# Editing a nanobody against a putative quinol monooxygenase

The target was a putative quinol monooxygenase from Acidocella sp., possibly one domain of the full protein, and the binder was a nanobody (VHH). Nothing was measured in the laboratory: every structure and outcome here came from a predictive model.

Target sequence: MAQSEQIHVFAILIAQPGKEQILRDALLAMIEPTKKEPGCISYMIHQDQKNPAAFYFFEIYKDQAATDFHMGSPYLAALVDEVGPILTAPPVIAQTKLIGGS

Starting nanobody: QVQLVESGGGLVQAGGSLRLSCAASGSISRINVMGWYRQAPGKQRELVAAINIHGVTYYADSVKGRFTISRDNAKNTVYLQMNSLKPGDTAVYYCNLKNLRGLVADDYWGQGTQVTVSS

Co-folded model of the target and the binder:
């Protein structure tokens, strides 16, 4: 598959004080169903070393259709329902194209 | 605005079946999820089942194998076939539509339909 078709998704979610473990567990549960998606190339979740409430996603999908498939999944909708009330602010999310690197 | 009209609730004996339906109209995005939540008295509302435009489903563990969600995209209508009903399934069932935009959803709710399962 051509790298120029790939969509790289970055997201940031930050838990309210005392909700860090709840958020962490909910986010990790996304990995199994997402990796089964036919167009998901990579799905990585990171925790900030200085701020354990902050979680960062780096996701790679083969094209826009695969990205839309993930964004419309019922398990993502369930996640949004579950974690929305325990975040400090709405998630930051960006769908991007790679424009350079080594 | 999205409007949701539910039907199909009622009273049924344990072990029986009911089929709920919900027709959606209005400003429905291309990336959306429809589903059913339920709320028993004194309990929090819980997700029962959900389905997207591609037919991908999600079920709560308590209903797996007994309930089936399906969707007619042309009619923007979702159905919940509820089999092998138990008294613990008694609740108000709410149709839900989420217009998804990244990790944010605009939620729309039906008025609810009562399902009562007698022993």
């Amino acid at each position: 598959m051509a790298q120029s078709e790939q969509i790289h998704v970055f997201a940031i979610l930050i838990a309210q004080p005392g909700k860090e473990q709840i958020l962490r567990d909910a986010l990790l549960a996304m990995i199994e169903p997402t990796k089964k998606e036919p167009g998901c190339i990579s799905y990585m979740i990171h925790q900030d070393q200085k701020n354990p409430a902050a979680f960062y996603f780096f996701e790679i999908y083969k094209d826009q259709a695969a990205t839309d498939f993930h964004m419309g999944s019922p398990y993502l909708a369930a996640l949004v329902d579950e974690v929305g009330p325990i975040l400090t602010a709405p998630p930051v999310i960006a769908q991007t194209k790679l424009i350079g690197g080594s | 605005q999205v409007q949701l009209v539910e039907s199909g609730g009622g009273l049924v004996q344990a072990g029986g079946s009911l089929r709920l339906s919900c027709a959606a109209s209005g400003s429905i995005s291309r990336i959306n999820v429809m589903g059913w939540y339920r709320q028993a008295p004194g309990k929090q509302r819980e997700l029962v089942a959900a389905i997207n435009i591609h037919g991908v489903t999600y079920y709560a563990d308590s209903v797996k194998g007994r309930f089936t969600i399906s969707r007619d995209n042309a009619k923007n209508t979702v159905y919940l076939q509820m089999n092998s009903l138990k008294p613990g399934d008694t609740a108000v069932y709410y149709c839900n539509l989420k217009n998804l935009r990244g990790l944010v959803a605009d939620d729309y709710w039906g008025q609810g339909t009562q399902v009562t399962v007698s022993s």

Residues are numbered sequentially along each chain, without an antibody numbering scheme.

The starting design sat against a mostly helical stretch of the target, from D68 to D81. In CDR1, I31 rested on target D68, and V33 on P74 and A77. In CDR2, N52 hydrogen-bonded to the backbone of target G72, while H54, V56 and Y58 together covered F69, P74, Y75 and A78. In CDR3, L100 lay against target G72 and A77, and L103 reached L76, P91 and I93. Target D81 made a salt bridge with the binder's K98 and a hydrogen bond with framework Y37, and also had the binder's D107 nearby. Framework L47 touched target A78.

Each round edited the current lead, the best design up to that point, and was judged against it. Edits always refer to the nanobody.

## Round 1: G102L

G102, in CDR3, only grazed target M71. With leucine there, the modelled interface deteriorated, and the edit was dropped. No reliable pose emerged, so the new contacts were unknown. Glycine permits backbone angles that other residues resist, and the loop may have needed that freedom, or simply lacked room for leucine.

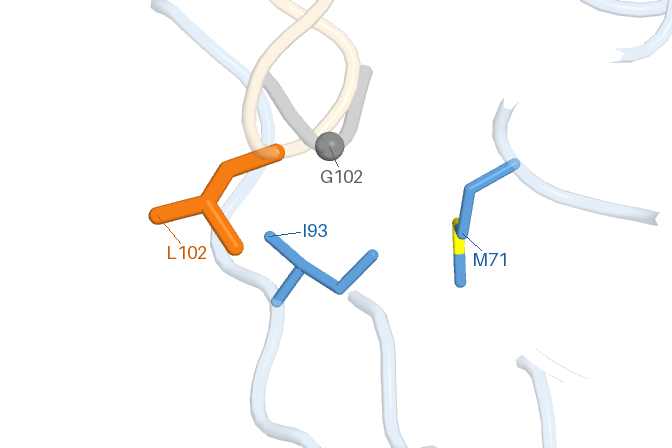
G102L near target M71 and I93, with the old side chain in gray, the new one in orange and target residues in blue. In every panel, a dashed line is a polar contact in that particular model; the description keeps to bonds found in a majority of the models.

## Round 2: T57I

CDR2 residue T57 made marginal contact with target P74. Isoleucine, which keeps the branched shape but loses the hydroxyl, was predicted to be deleterious and was not kept. The model could not place the variant confidently, and so faint an original contact does little to explain the loss.

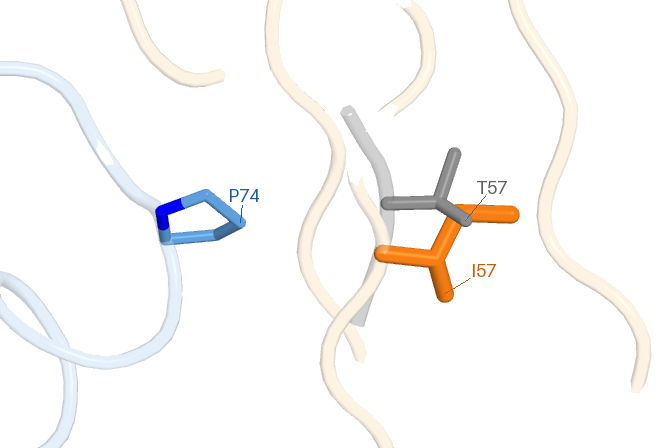
T57I beside target P74.

## Round 3: N52Q

N52 hydrogen-bonded to the backbone of target G72 and leaned on P74. Glutamine carries the same amide one carbon farther out. The modelled interface deteriorated sharply, and the starting design remained the current lead. No dependable pose was found, but a longer side chain would plausibly be crowded so close to the target's backbone.

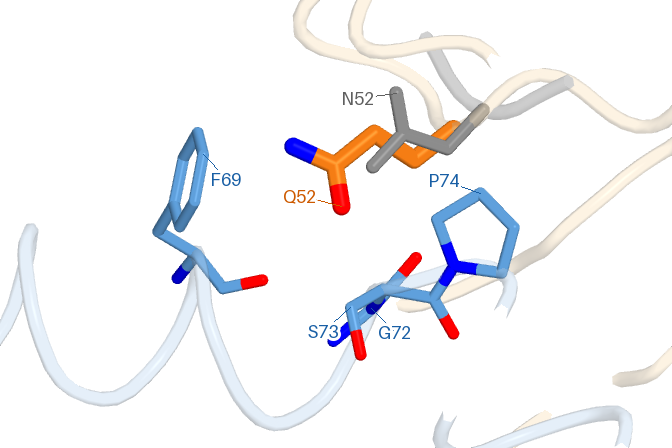
N52Q with target F69, G72, S73 and P74.

## Round 4: V33L

In CDR1, V33 sat against target P74 and A77. Enlarging it to leucine was predicted to be deleterious, and valine stayed. The variant's placement was uncertain. Proline and alanine offer a fairly rigid surface with no long side chains to move aside, so there was probably little space for another carbon.

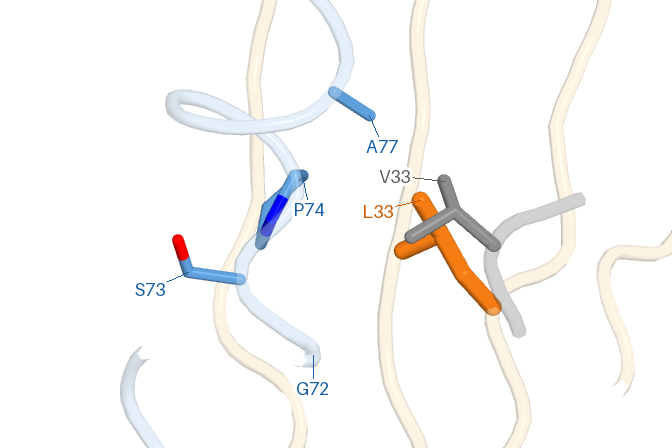
V33L facing target G72, S73, P74 and A77.

## Round 5: V56W

V56, in CDR2, made nonpolar contact with target F69 and P74. Tryptophan was predicted to be strongly deleterious and was discarded. It left no trustworthy pose. Although aromatic rings often pair well with phenylalanine and proline, this one was likely too large for a spot that valine already filled.

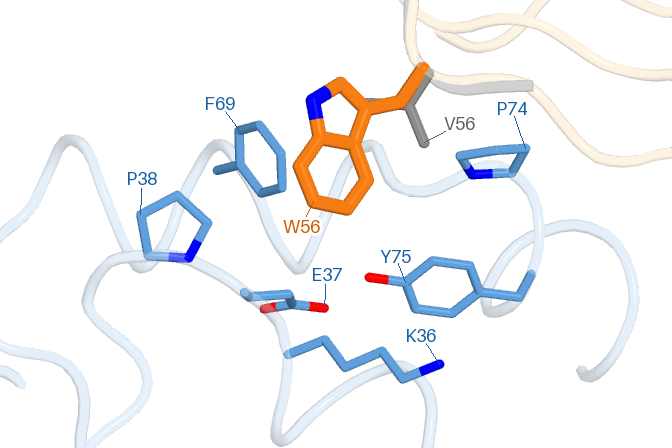
V56W with target F69, P74 and Y75, and the nearby K36, E37 and P38.

## Round 6: N52D

This edit swapped the amide of N52, which bonded to target G72 and touched P74, for a carboxylate of similar size. The modelled interface deteriorated, leaving the current lead unchanged. The pose was unresolved, but an electrostatic explanation is plausible: a negative charge is costly to bury, particularly near backbone carbonyl oxygens.

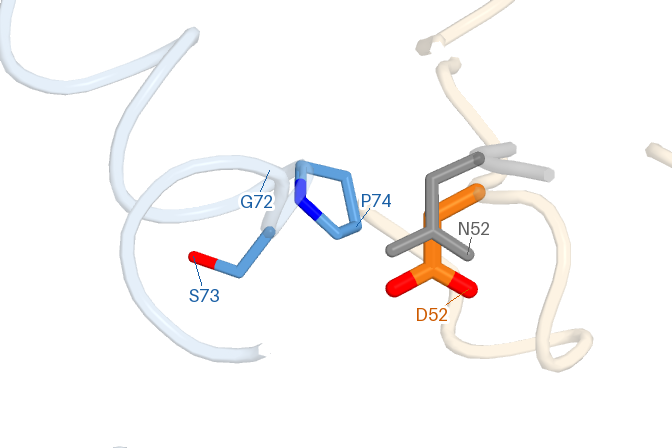
N52D next to target G72, S73 and P74.

## Round 7: D107N

D107, in CDR3, held its negative charge close to that of target D81. Asparagine was predicted to be beneficial, and this variant became the current lead. N107 only brushed D81, so the gain probably came from removing repulsion while keeping the side chain's shape. An edit can help without adding a contact.

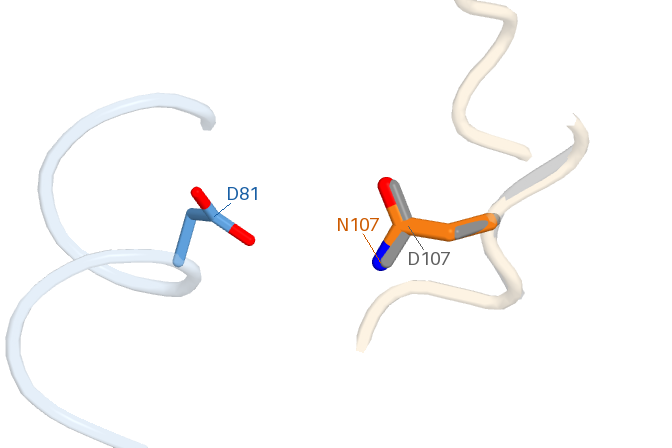
D107N near target D81.

## Round 8: S29G

S29, in CDR1, had no persistent contact with the target. With glycine the modelled interface improved, and the edit was carried forward alongside D107N. G29 made no steady contact either, so the contacts do not explain the result. Added flexibility may have let the loop settle more comfortably.

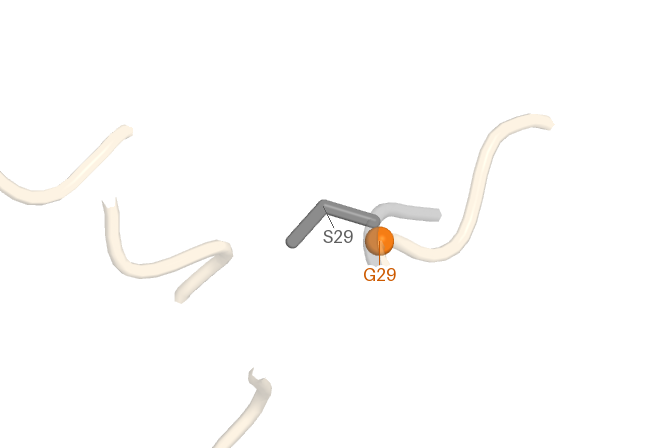
S29G, with no target residue close enough to be drawn.

## Round 9: N52L

Leucine replaced N52, putting a purely nonpolar side chain where the amide had met target G72 and P74. The edit was predicted to be highly deleterious and was set aside. No credible pose resulted. As with glutamine, excess bulk was a likely cause, here perhaps compounded by shielding the target's polar backbone from water.

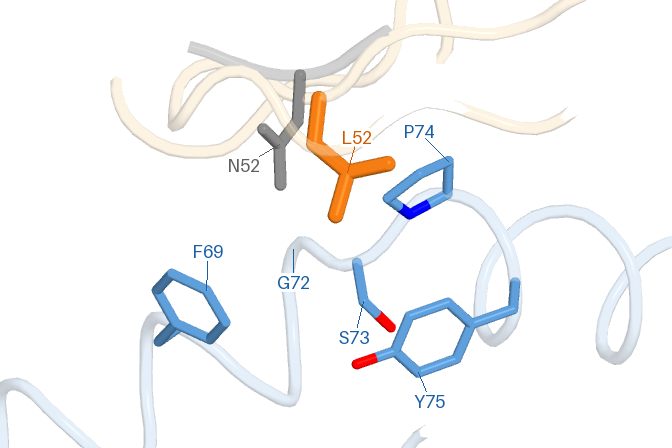
N52L laid onto the earlier design's pose, with target F69, G72, S73, P74 and Y75.

## Round 10: N52S

Here N52, still bonded to target G72 and resting on P74, was shortened to serine. The modelled interface improved, and N52S joined D107N and S29G in the current lead.

S52 touched G72 and P74 only lightly, and the hydrogen bond was gone. Elsewhere, the binder's L103 gained contact with target L13, while its Y58 lost contact with target Y75. The hydrogen bond was evidently dispensable. Taken together, the edits at this position suggest a tight spot, where a small, uncharged side chain let the nanobody seat itself better.

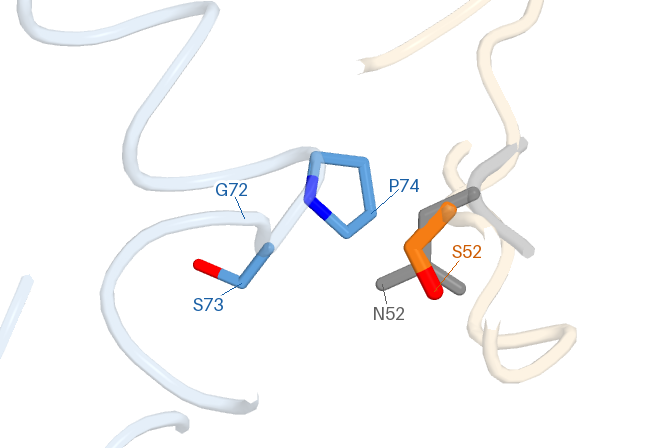
N52S alongside target G72, S73 and P74.

## Round 11: K98V

K98, in CDR3, lay along target A77 and ended in a salt bridge with D81. On its replacement by valine the modelled interface deteriorated severely, so lysine was retained. The variant could not be positioned with confidence. Valine has neither the reach nor the charge to pair with D81, which probably accounts for the loss.

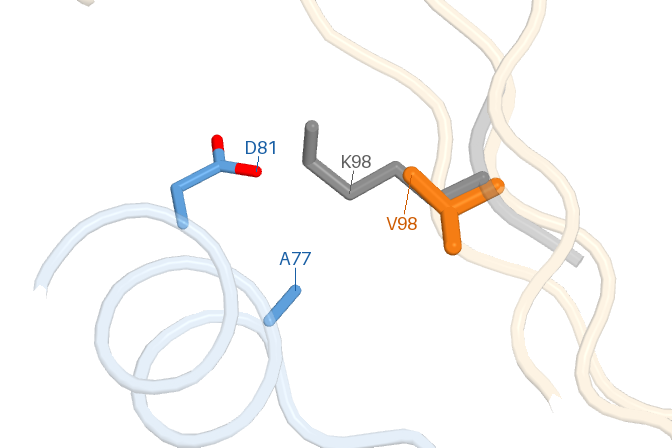
K98V laid onto the earlier design's pose, with target A77 and D81.

## Round 12: R30Y

In the current lead, CDR1 residue R30 formed a salt bridge with target D68. Tyrosine was predicted to be strongly deleterious and was not adopted. Y30 still rested against D68, but the charge pairing had vanished. This suggests that merely covering the aspartate was a poor substitute for offering it a positive charge.

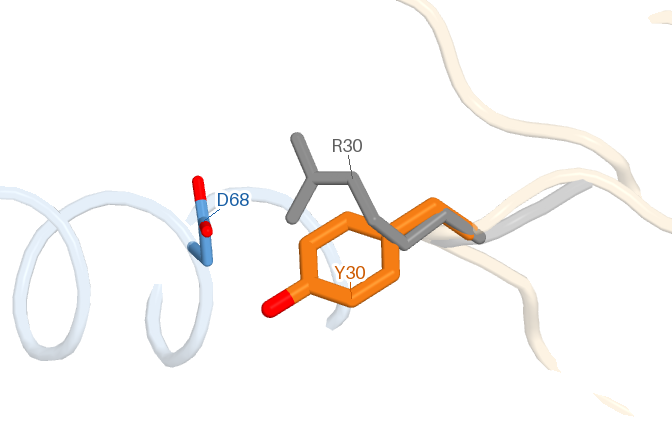
R30Y beside target D68.

## Round 13: L100I

L100, in CDR3, fitted against target G72 and A77. Its isomer isoleucine made the modelled interface deteriorate, and the edit was rejected. I100 lost both contacts and only skimmed target M71. The binder's Y58 regained target Y75, while its L103 let go of L13. Branching nearer the backbone apparently kept the side chain from reaching the shallow surface offered by glycine and alanine.

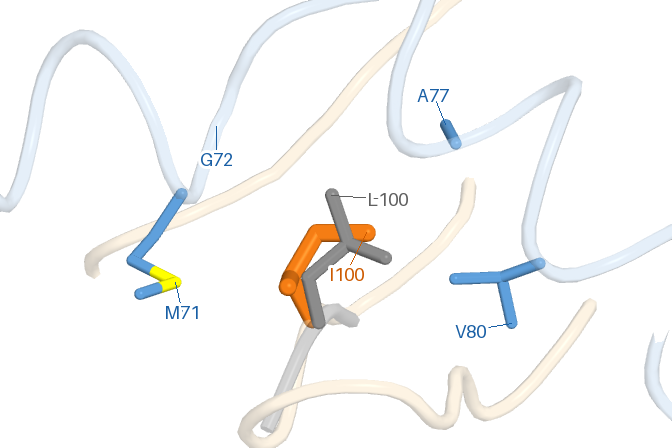
L100I among target M71, G72, A77 and V80.

## Round 14: K98D

This edit reversed the charge of K98, the partner of target D81 and neighbor of A77. It was predicted to be severely deleterious, and the current lead stood. No reliable pose was obtained. Aspartate would be expected to repel D81, but since neutral valine also fared very badly, losing the lysine may have been enough.

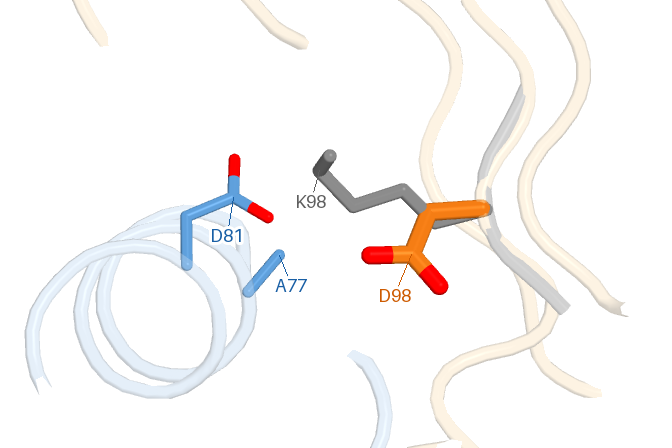
K98D laid onto the earlier design's pose, with target A77 and D81.

## Round 15: V33I

By this round V33 touched target G72 as well as P74 and A77. Isoleucine adds a single carbon, yet the modelled interface deteriorated greatly, and valine was kept.

I33 contacted G72, S73 and P74 but no longer A77. Other binder residues were affected too: Y58 came off target P74, K98 came off A77, and L103 exchanged L13 for V80. Together with V33L, this suggests that extra volume here displaced the nanobody, whichever way the side chain branched.

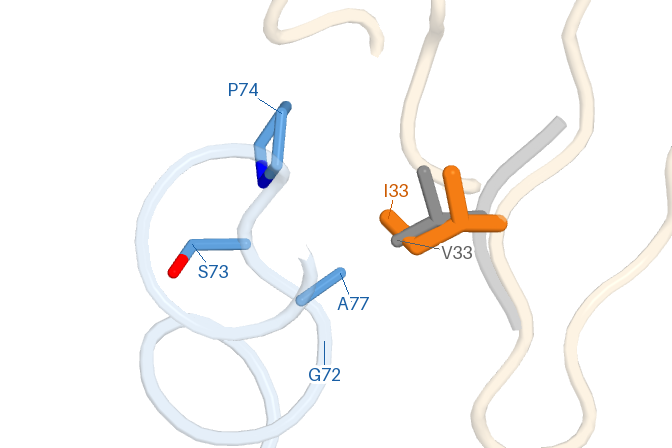
V33I against target G72, S73, P74 and A77.

## Round 16: V104S

V104, in CDR3, lay at the fringe of the interface, just touching target V80 and P91. Serine was predicted to be neutral, and the current lead kept its valine. S104 retained only a faint contact with V80. The position probably buried too little surface for its polarity to matter much.

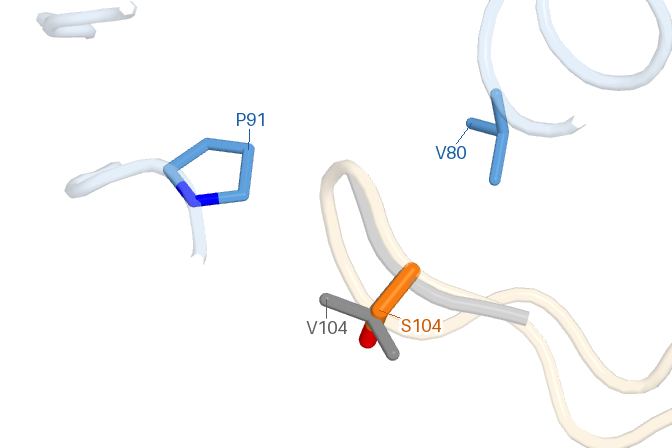
V104S near target V80 and P91.

## Round 17: L100Y

Tyrosine took the place of L100 over target G72 and A77. The modelled interface deteriorated markedly, and the edit went no further.

Y100 held on to G72 but lost A77. The binder's Y37, L47 and A50 gained packing against target D81, A78 and P74, respectively, while its I31 lost M71, V33 lost A77 and L103 lost L13. The ring seems to have tilted the nanobody toward its framework side. Like isoleucine, it apparently could not reproduce leucine's fit.

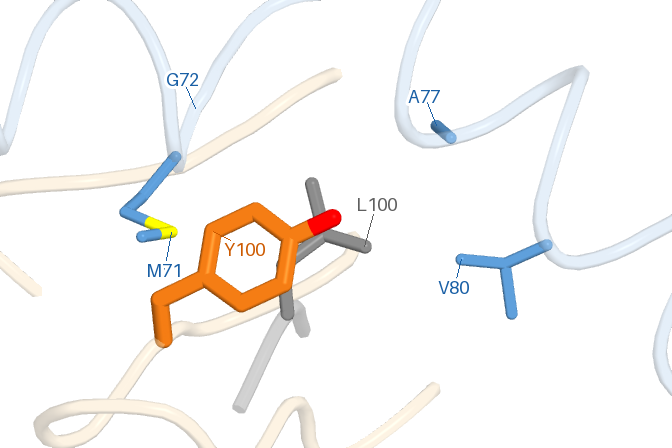
L100Y with target M71, G72, A77 and V80.

## Round 18: L103R

L103, in CDR3, nestled among target L13, L76, P91 and I93, a nonpolar patch spanning helix, loop and strands. Arginine was predicted to be highly deleterious and was not carried forward. R103 kept contact with L76, P91 and I93 and formed a salt bridge with target E59, but lost L13. The new ion pair probably did not repay the cost of bringing a charge into such hydrophobic surroundings.

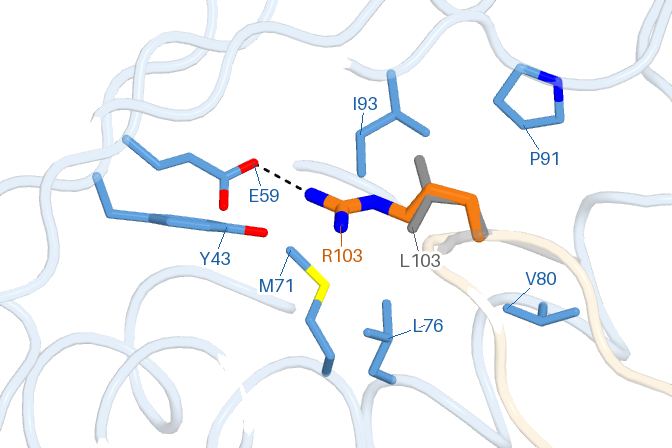
L103R with target E59, L76, P91 and I93, and the nearby Y43, M71 and V80.

## Round 19: I31L

I31, in CDR1, rested on target D68 and M71. Leucine left the modelled interface essentially unchanged, so isoleucine stayed. L31 touched the same residues, suggesting that this site accepted either shape of a medium-sized nonpolar side chain.

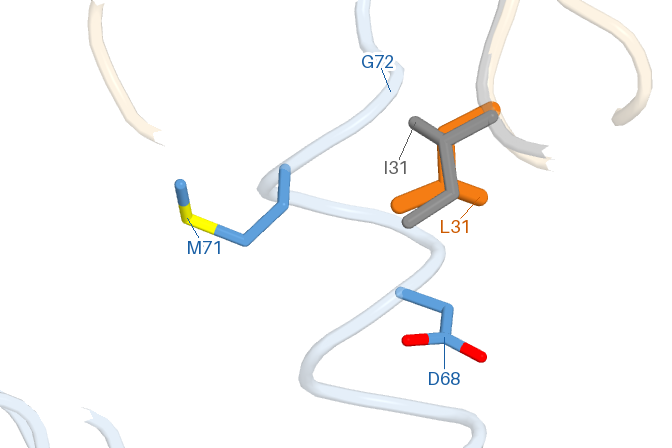
I31L beside target D68, M71 and G72.

## The final design

The best design overall came from round 10 and carried S29G/N52S/D107N. Its modelled interface was greatly improved over the start and was predicted with confidence.

Final nanobody: QVQLVESGGGLVQAGGSLRLSCAASGSIGRINVMGWYRQAPGKQRELVAAISIHGVTYYADSVKGRFTISRDNAKNTVYLQMNSLKPGDTAVYYCNLKNLRGLVADNYWGQGTQVTVSS

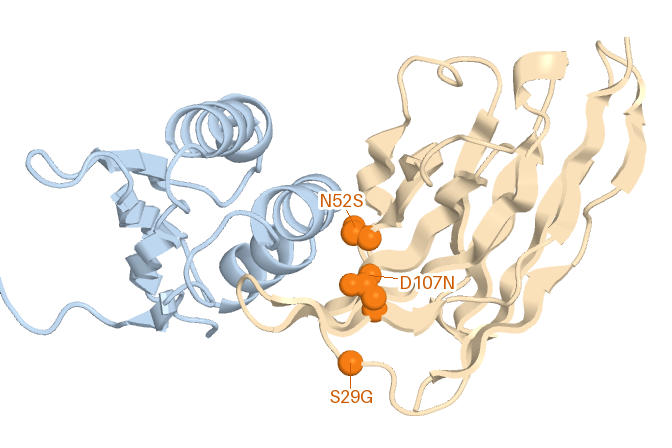
The whole final complex, with the target in pale blue, the binder in pale orange and the side chains that differ from the start as orange spheres.

## What this target wants from a binder

The predictions favor positive charges at both acidic ends of the helical site: binder R30 against target D68, and binder K98 against D81, which also accepts a hydrogen bond from Y37. They favor avoiding negative charge near D81, with neutral asparagine preferred to aspartate at binder position 107.

Between those ends, they favor compact, closely fitted side chains. Binder V33 and L100 cover target G72 and A77, while V56 lies on F69 and P74, assisted by H54 and Y58, which were never edited. Position 52 did best with small, uncharged serine. Added bulk at 33, 52, 56 or 100 was disfavored, as were different branching at 100 and negative charge at 52.

The target patch formed by L13, L76, P91 and I93 is predicted to prefer nonpolar leucine at binder position 103, even over an arginine that finds a salt bridge. Glycine was favored at 29 and 102, and threonine at 57, for less certain reasons. Positions 31 and 104 tolerated the edits tried, making them the likeliest places to accept further variation.